# A helical minibinder against ubiquitin-like protein 5

Ubiquitin-like protein 5 is a small protein with a ubiquitin fold. The site considered here consists mostly of loops, with a short helical turn, and offers exposed aromatic rings, a hydrophobic patch and an acidic edge.

Target sequence: MIEVVCNDRLGKKVRVKCNTDDTIGDLKKLIAAQTGTHWSKIVLKKWYTIFKDHISLGDYEIHDGMNLELYYQ

Starting binder, 82 residues: GEPHMSIEELIERIEDIAEMIRSYQKQFARYIRLFLEAARSGRGSEEKAEKYYELAEDHAAELPEMFRELLELMRRLMEALQ

Co-folded model of the target and the binder:
Amino acid sequence: MIEVVCNDRLGKKVRVKCNTDDTIGDLKKLIAAQTGTHWSKIVLKKWYTIFKDHISLGDYEIHDGMNLELYYQ
Amino acid sequence: GEPHMSIEELIERIEDIAEMIRSYQKQFARYIRLFLEAARSGRGSEEKAEKYYELAEDHAAELPEMFRELLELMRRLMEALQ
Repeated sequence: MIEVVCNDRLGKKVRVKCNTDDTIGDLKKLIAAQTGTHWSKIVLKKWYTIFKDHISLGDYEIHDGMNLELYYQ
Repeated sequence: GEPHMSIEELIERIEDIAEMIRSYQKQFARYIRLFLEAARSGRGSEEKAEKYYELAEDHAAELPEMFRELLELMRRLMEALQ
């Protein structure tokens, strides 16, 4: 169980508890539940990496407390 | 703006890119190791190997631009110090 901090362009933080075995798609669905947005409209990135839905948080080495950039398309 | 950056902003951006370069190089090496581990497993491992190849490729693809941007910012900082 880790907590990921997703920061949107408006400065709002969305904190999500998840597992490293979850996929990015799973994380997007958790974010969608908290924000009222459809999960497919969510883009997550860090620096130059746009996270792909089918890859696990563990494979990306997303750690507890890590900040991710949150965008809506 | 990118067109006008203070000396402090230039320093901070250089530090950020340097950290990004270190991280992407570390991840690139990690994905190569995971790719080779998958390949050594032999049977039924092609999908996993393709995943790690893709991740390695994604991280490697960003490095040349990061190096170029870092050197450009360093040159701008040198000019600002004159």

All structures and outcomes here are computed rather than measured, so experiments might tell a different story.

The binder initially lays two helices across the site. Its first helix reaches target W47 and Y48 through M20 and Y24, and target E61 through Q27 and R30. Its second runs from target D59, past target I55 and Y60, to target Y48. Each round mutates the running best and is compared with it. Residues belong to the binder unless marked as the target's.

## The second helix at target D59 and T49

Round 1 makes K51->G, and the modelled interaction gets much weaker. K51, on the second helix, rests against target D59 and forms a salt bridge with it, whereas the glycine variant has no reliably predicted binding mode. Glycine removes the charge and also tends to destabilize helices, so either effect could contribute.

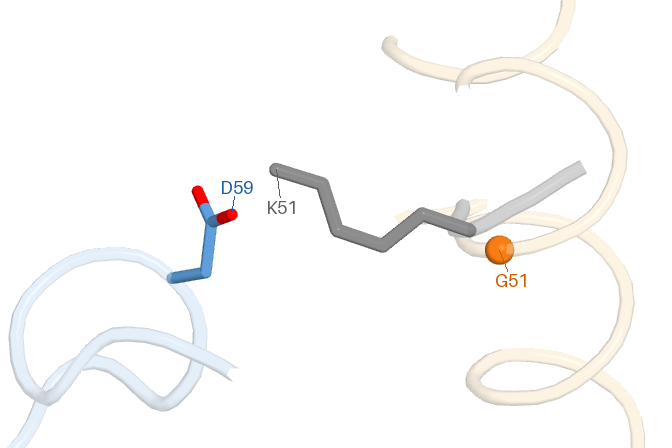
K51->G beside target D59, with the old side chain in gray, the new one in orange and target residues in blue. Dashes in these pictures mark polar contacts in a single prediction; only those that persist from model to model count as bonds in the text.

Round 2 combines K51->H with H59->S and weakens the modelled interaction. H51 touches target I55 and D59, but a hydrogen bond replaces the salt bridge, and Y52 loses its own hydrogen bond to that aspartate. S59 gives up the histidine's glancing contact with target T49. Lost charge at position 51 is a plausible cause, since histidine is mostly neutral, although the mutations are not separated.

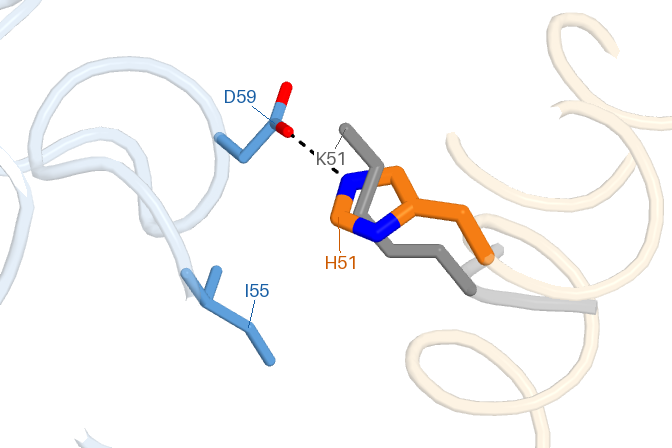
K51->H with target I55 and D59.

With H59->K in round 3, the modelled interaction becomes much stronger. Where histidine only grazes target T49, lysine donates a hydrogen bond to it, probably helped by its longer, flexible side chain. Elsewhere, Y24 gains a hydrogen bond to the backbone of target K46, E54 gains one to target H54, and K51 meets target I55. S23 leaves target W47, and R30 releases the backbone of target G58. This variant becomes the running best.

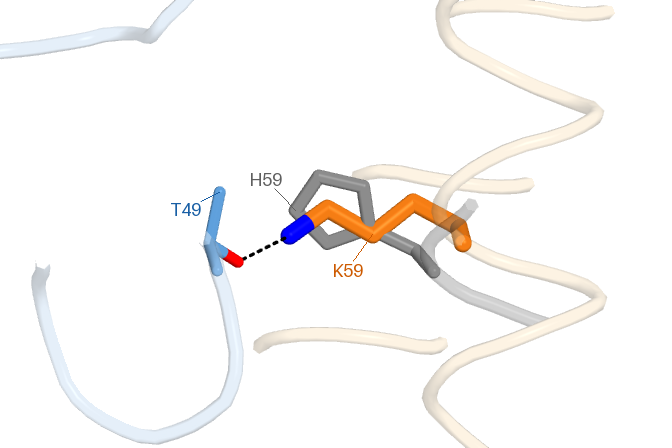
H59->K with target T49.

## The flanks at target E61 and Y48

Round 4 introduces K26->R and L34->E on the first helix, and the modelled interaction strengthens. Neither original residue contacts the target consistently, nor does E34, but R26 forms a salt bridge with target E61, against which Q27 now settles. Arginine's broad, charged tip may reach the carboxylate more readily than lysine does, though an indirect contribution from E34 remains possible. Both mutations are carried forward.

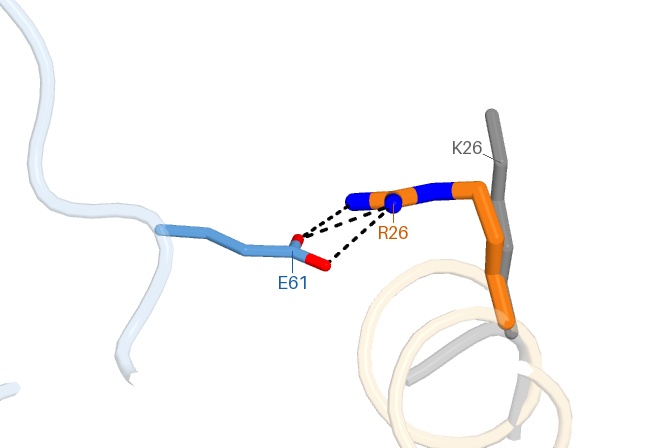
K26->R with target E61.

In round 5, E62->D gives a weaker modelled interaction. E62, on the second helix, lies against target Y48 and T49 and hydrogen-bonds to the threonine. Aspartate keeps only the tyrosine contact, while S23 returns to target W47. Because the charge is unchanged, the likely problem is reach: aspartate is shorter by a methylene group.

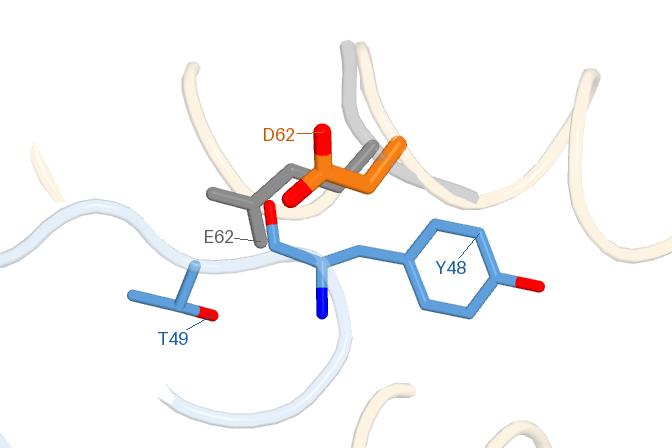
E62->D with target Y48 and T49.

Round 6 brings together S23->D, R26->K, R30->E and E62->D, leaving the modelled interaction far weaker. The variant cannot be placed on the target with confidence. In the running best, S23 only brushes target W47, but both arginines pair with target E61. Putting glutamate at position 30 may turn attraction into repulsion, adding to the cost already seen for D62.

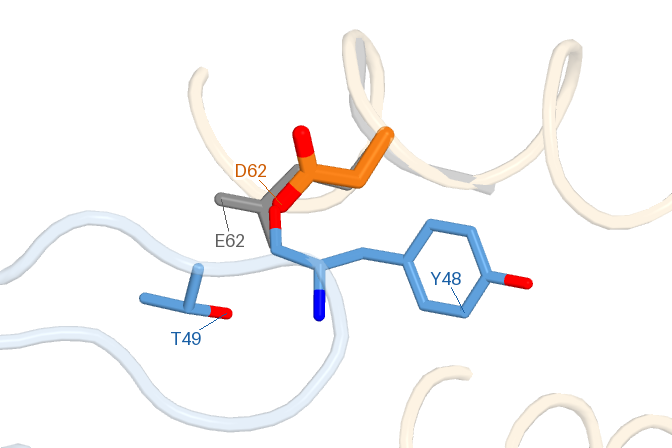
E62->D near target Y48 and T49, with the variant overlaid on the earlier design's pose.

## The central patch and its surroundings

Round 7 applies I17->F, Y31->K, E54->W and L55->R, and the modelled interaction weakens sharply. No dependable pose emerges. Beforehand, L55 covers target I55 and Y60, E54 pairs with target K52 and H54, Y31 bonds to the backbone of target D59, and I17 scarcely reaches target Y48. Placing a charge on the hydrophobic patch could be costly, but the loss cannot be assigned to any one mutation.

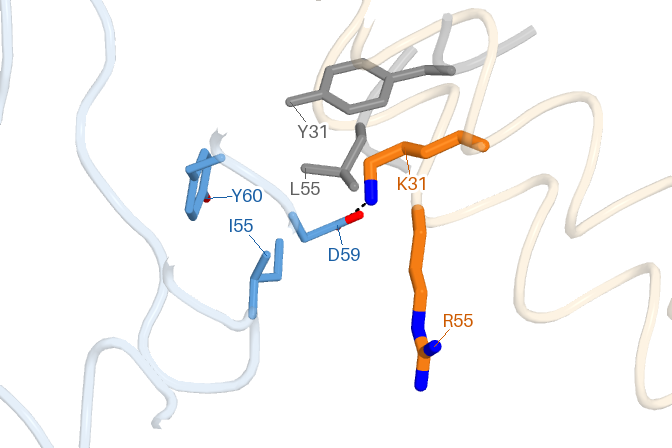
Y31->K and L55->R with target I55, D59 and Y60.

After E69->S in round 8, the modelled interaction is essentially unchanged. Serine, like glutamate, hydrogen-bonds to target Y48 from the second helix, while E65 gains contact with that ring and M20 loses it. A polar partner seems sufficient here, with or without charge. The running best keeps E69.

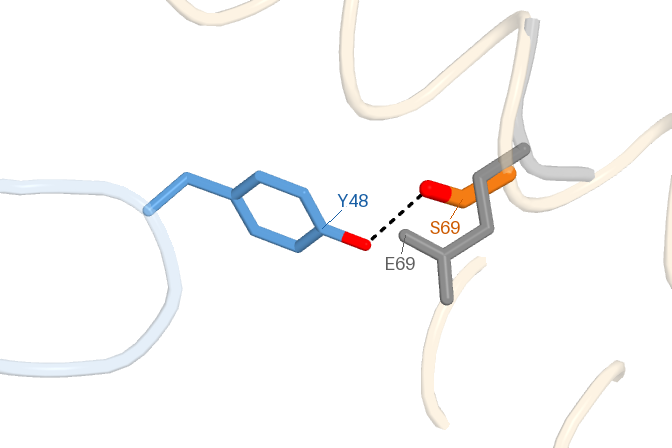
E69->S with target Y48.

Round 9 makes Y31->N, K51->V, Y52->H and E69->N, and the modelled interaction is much weaker. N69 preserves the hydrogen bond to target Y48, but the network around target D59 thins. N31 loses the backbone hydrogen bond, V51 touches the aspartate without a salt bridge, and H52 hardly reaches it. Q27 also parts from target E61. Together, these losses suggest that the acidic edge needs polar partners long enough to engage it.

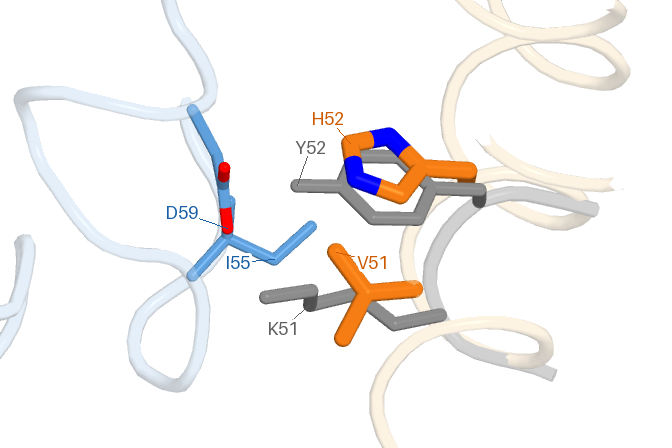
K51->V and Y52->H with target I55 and D59.

Pairing R26->Q with L55->A in round 10 greatly weakens the modelled interaction, and the binder's placement becomes uncertain. Glutamine cannot reproduce the salt bridge to target E61, and alanine is probably too small to cover target I55 and Y60 as leucine does. Either loss could matter.

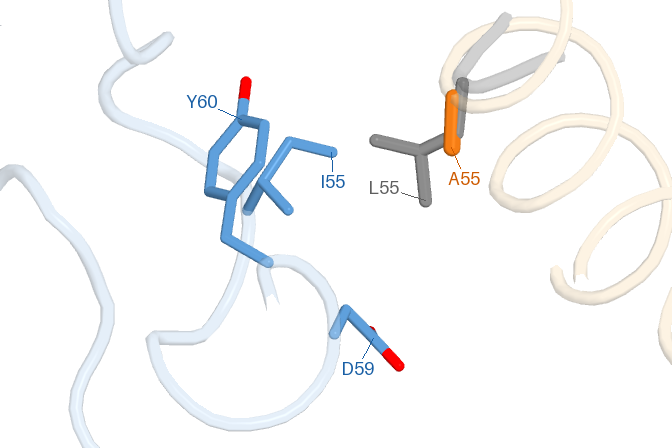
L55->A near target I55, D59 and Y60, with the variant overlaid on the earlier design's pose.

Round 11 makes L55->F alone, and the modelled interaction gets far weaker. Phenylalanine retains contact with target I55 but loses target Y60. The first helix changes its contacts too: R13, D16 and I17 reach target W47, while M20 leaves target Y48 and Y24 loses both target W47 and its bond to the backbone of target Y48. Hydrophobicity alone appears insufficient, and the rigid ring may shift a binder that leucine lets sit snugly.

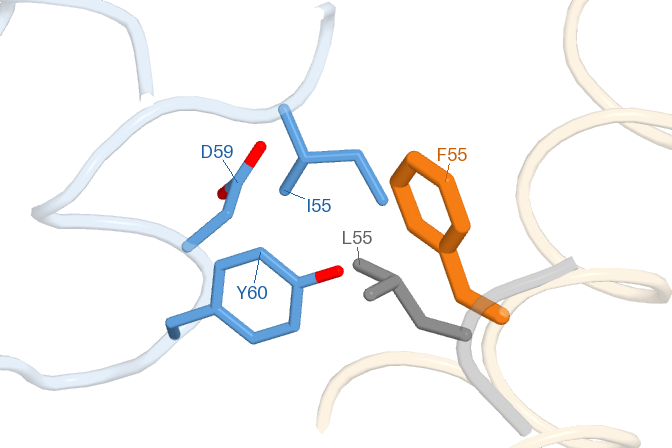
L55->F with target I55, D59 and Y60.

K51->R, in round 12, leaves the modelled interaction about as strong as before. Arginine preserves the salt bridge to target D59 and the contact with target I55, though it lies less closely against the aspartate. This fits a preference for positive charge that either residue can satisfy. The running best retains lysine.

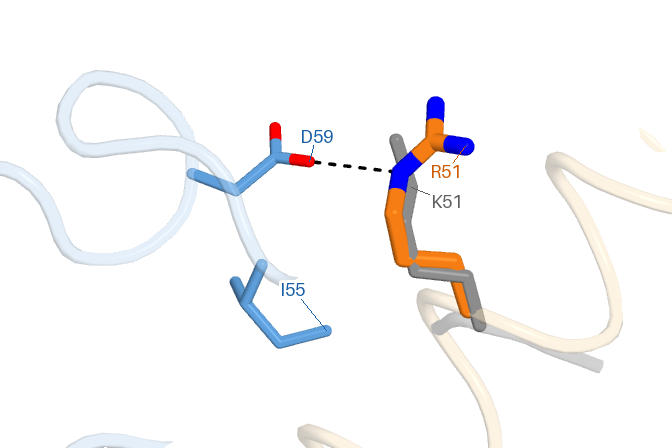
K51->R with target I55 and D59.

## The aromatic loop and positions outside the interface

Round 13 combines S6->T, M20->V, R22->A and M66->A, giving a stronger modelled interaction. Positions 6 and 22 have no lasting target contact before or after. Despite their smaller size, V20 still touches target W47 and Y48, and A66 still touches target Y48.

R13, D16 and I17 now gather against target W47 as Y24 leaves it. Q27 loses its hydrogen bond to target E61, and K51 keeps its salt bridge to target D59 with less packing. Trimming the methionines may let the target's rings settle against the helices differently, although no mutation is tested alone. All four enter the running best.

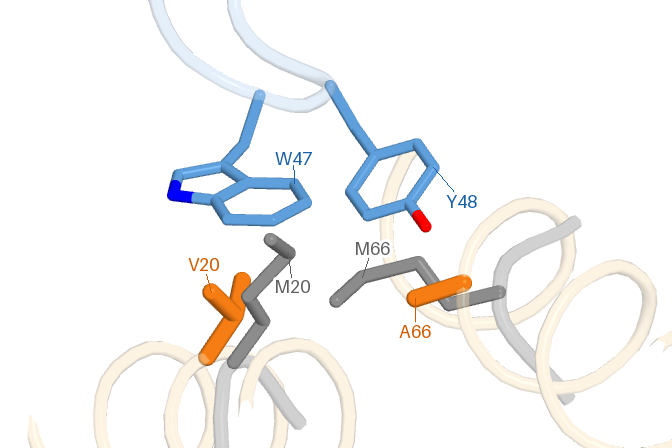
M20->V and M66->A with target W47 and Y48.

In round 14, S41->G makes no appreciable difference to the modelled interaction. The position lies in a binder loop, where neither residue engages the target. Serine stays.

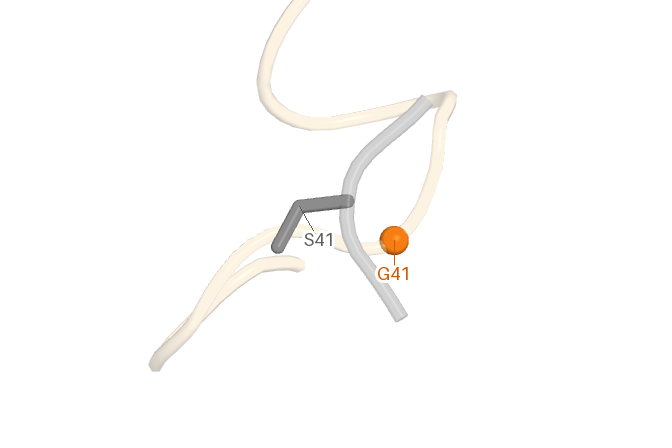
S41->G, with no target residue close enough to be drawn.

Round 15 introduces E62->R and A66->L, and the modelled interaction becomes much weaker, with no trustworthy pose. Both original residues lie against target Y48, and E62 also hydrogen-bonds to target T49. Reversing the charge may disrupt that bond, while the larger side chains may crowd the tyrosine.

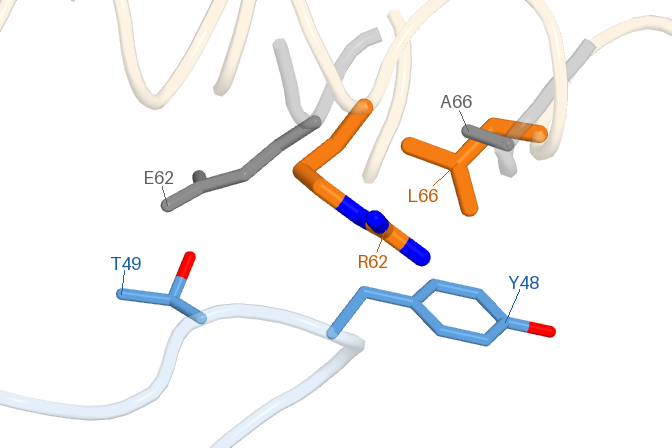
E62->R and A66->L with target Y48 and T49.

## Polar contacts around target T49 and D59

With K59->Y in round 16, the modelled interaction weakens greatly. Tyrosine rests against target Y60 instead of hydrogen-bonding to target T49, and K51 loses touch with target I55. Of the residues tried at position 59, only lysine makes that hydrogen bond, which suggests that a long, flexible donor is more useful here than a ring.

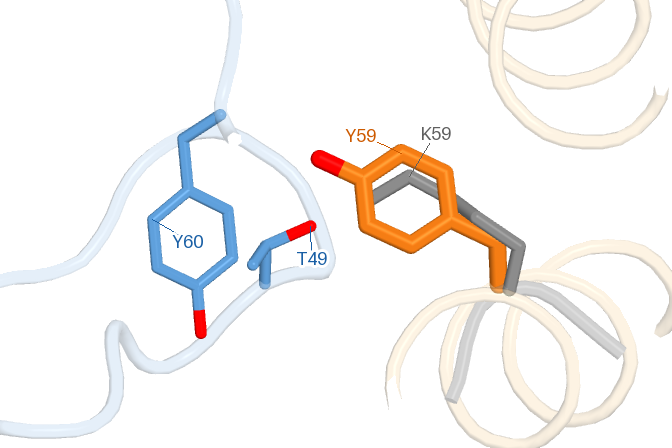
K59->Y with target T49 and Y60.

Round 17 makes K51->Y, and a weaker modelled interaction follows. Tyrosine lies against target I55 and D59 and hydrogen-bonds to both the aspartate and the backbone of target S56, while R30 gains a salt bridge to target D59. These additions apparently do not compensate for the lysine's own salt bridge, consistent with the other uncharged replacements at this position.

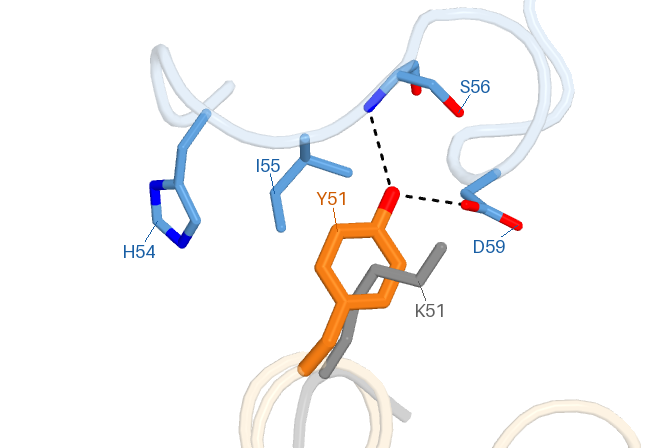
K51->Y with target H54, I55, S56 and D59.

Round 18 pairs Y24->F with E62->W, and the modelled interaction gets far weaker. Y24 hydrogen-bonds to the backbone of target K46, Y48 and T49 and to the threonine side chain. Phenylalanine lacks the hydroxyl and keeps only the packing against target Y48. W62 touches that tyrosine and bonds to its backbone, but abandons target T49. Both mutations remove polar links to the same loop, so they may share responsibility.

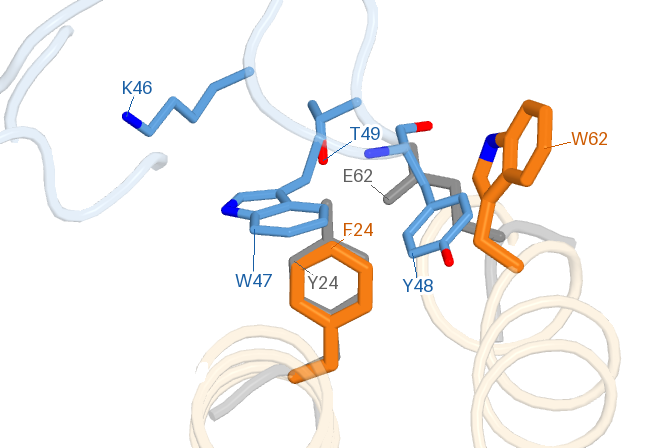
Y24->F and E62->W with target K46, W47, Y48 and T49.

## The interface as a whole

The overall best is the design from round 13, whose modelled interaction is much stronger than that of the starting binder. It carries S6->T, M20->V, R22->A, K26->R, L34->E, H59->K and M66->A.

Final sequence: GEPHMTIEELIERIEDIAEVIASYQRQFARYIREFLEAARSGRGSEEKAEKYYELAEDKAAELPEAFRELLELMRRLMEALQ

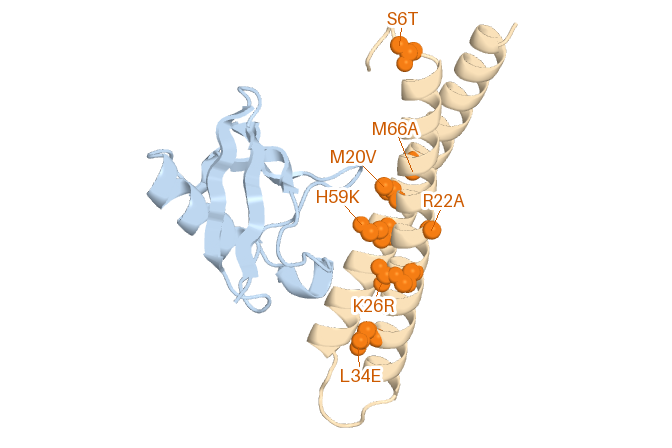
The final complex, with the target in pale blue, the binder in pale orange and side chains that differ from the start as orange spheres.

The predictions favor a closely fitted hydrophobic center surrounded by polar side chains of suitable length. Single mutations give the clearest evidence. They favor leucine at position 55 over target I55 and Y60, lysine or arginine at 51 beside target D59, and lysine at 59 and glutamate at 62 reaching target T49.

Combined mutations lend more tentative support to tyrosine at 24 against the target's loop backbone, arginines at 26 and 30 beside target E61, tyrosines at 31 and 52 around target D59, and compact hydrophobic residues at 20 and 66 beside the target's aromatic loop. Position 69 tolerates serine, and position 41 tolerates glycine.

The predictions disfavor removing the charge at 51, placing an aromatic ring at 55 or 59, and shortening the acid at 62. Less certainly, they also disfavor an acid facing target E61 and added bulk around target Y48.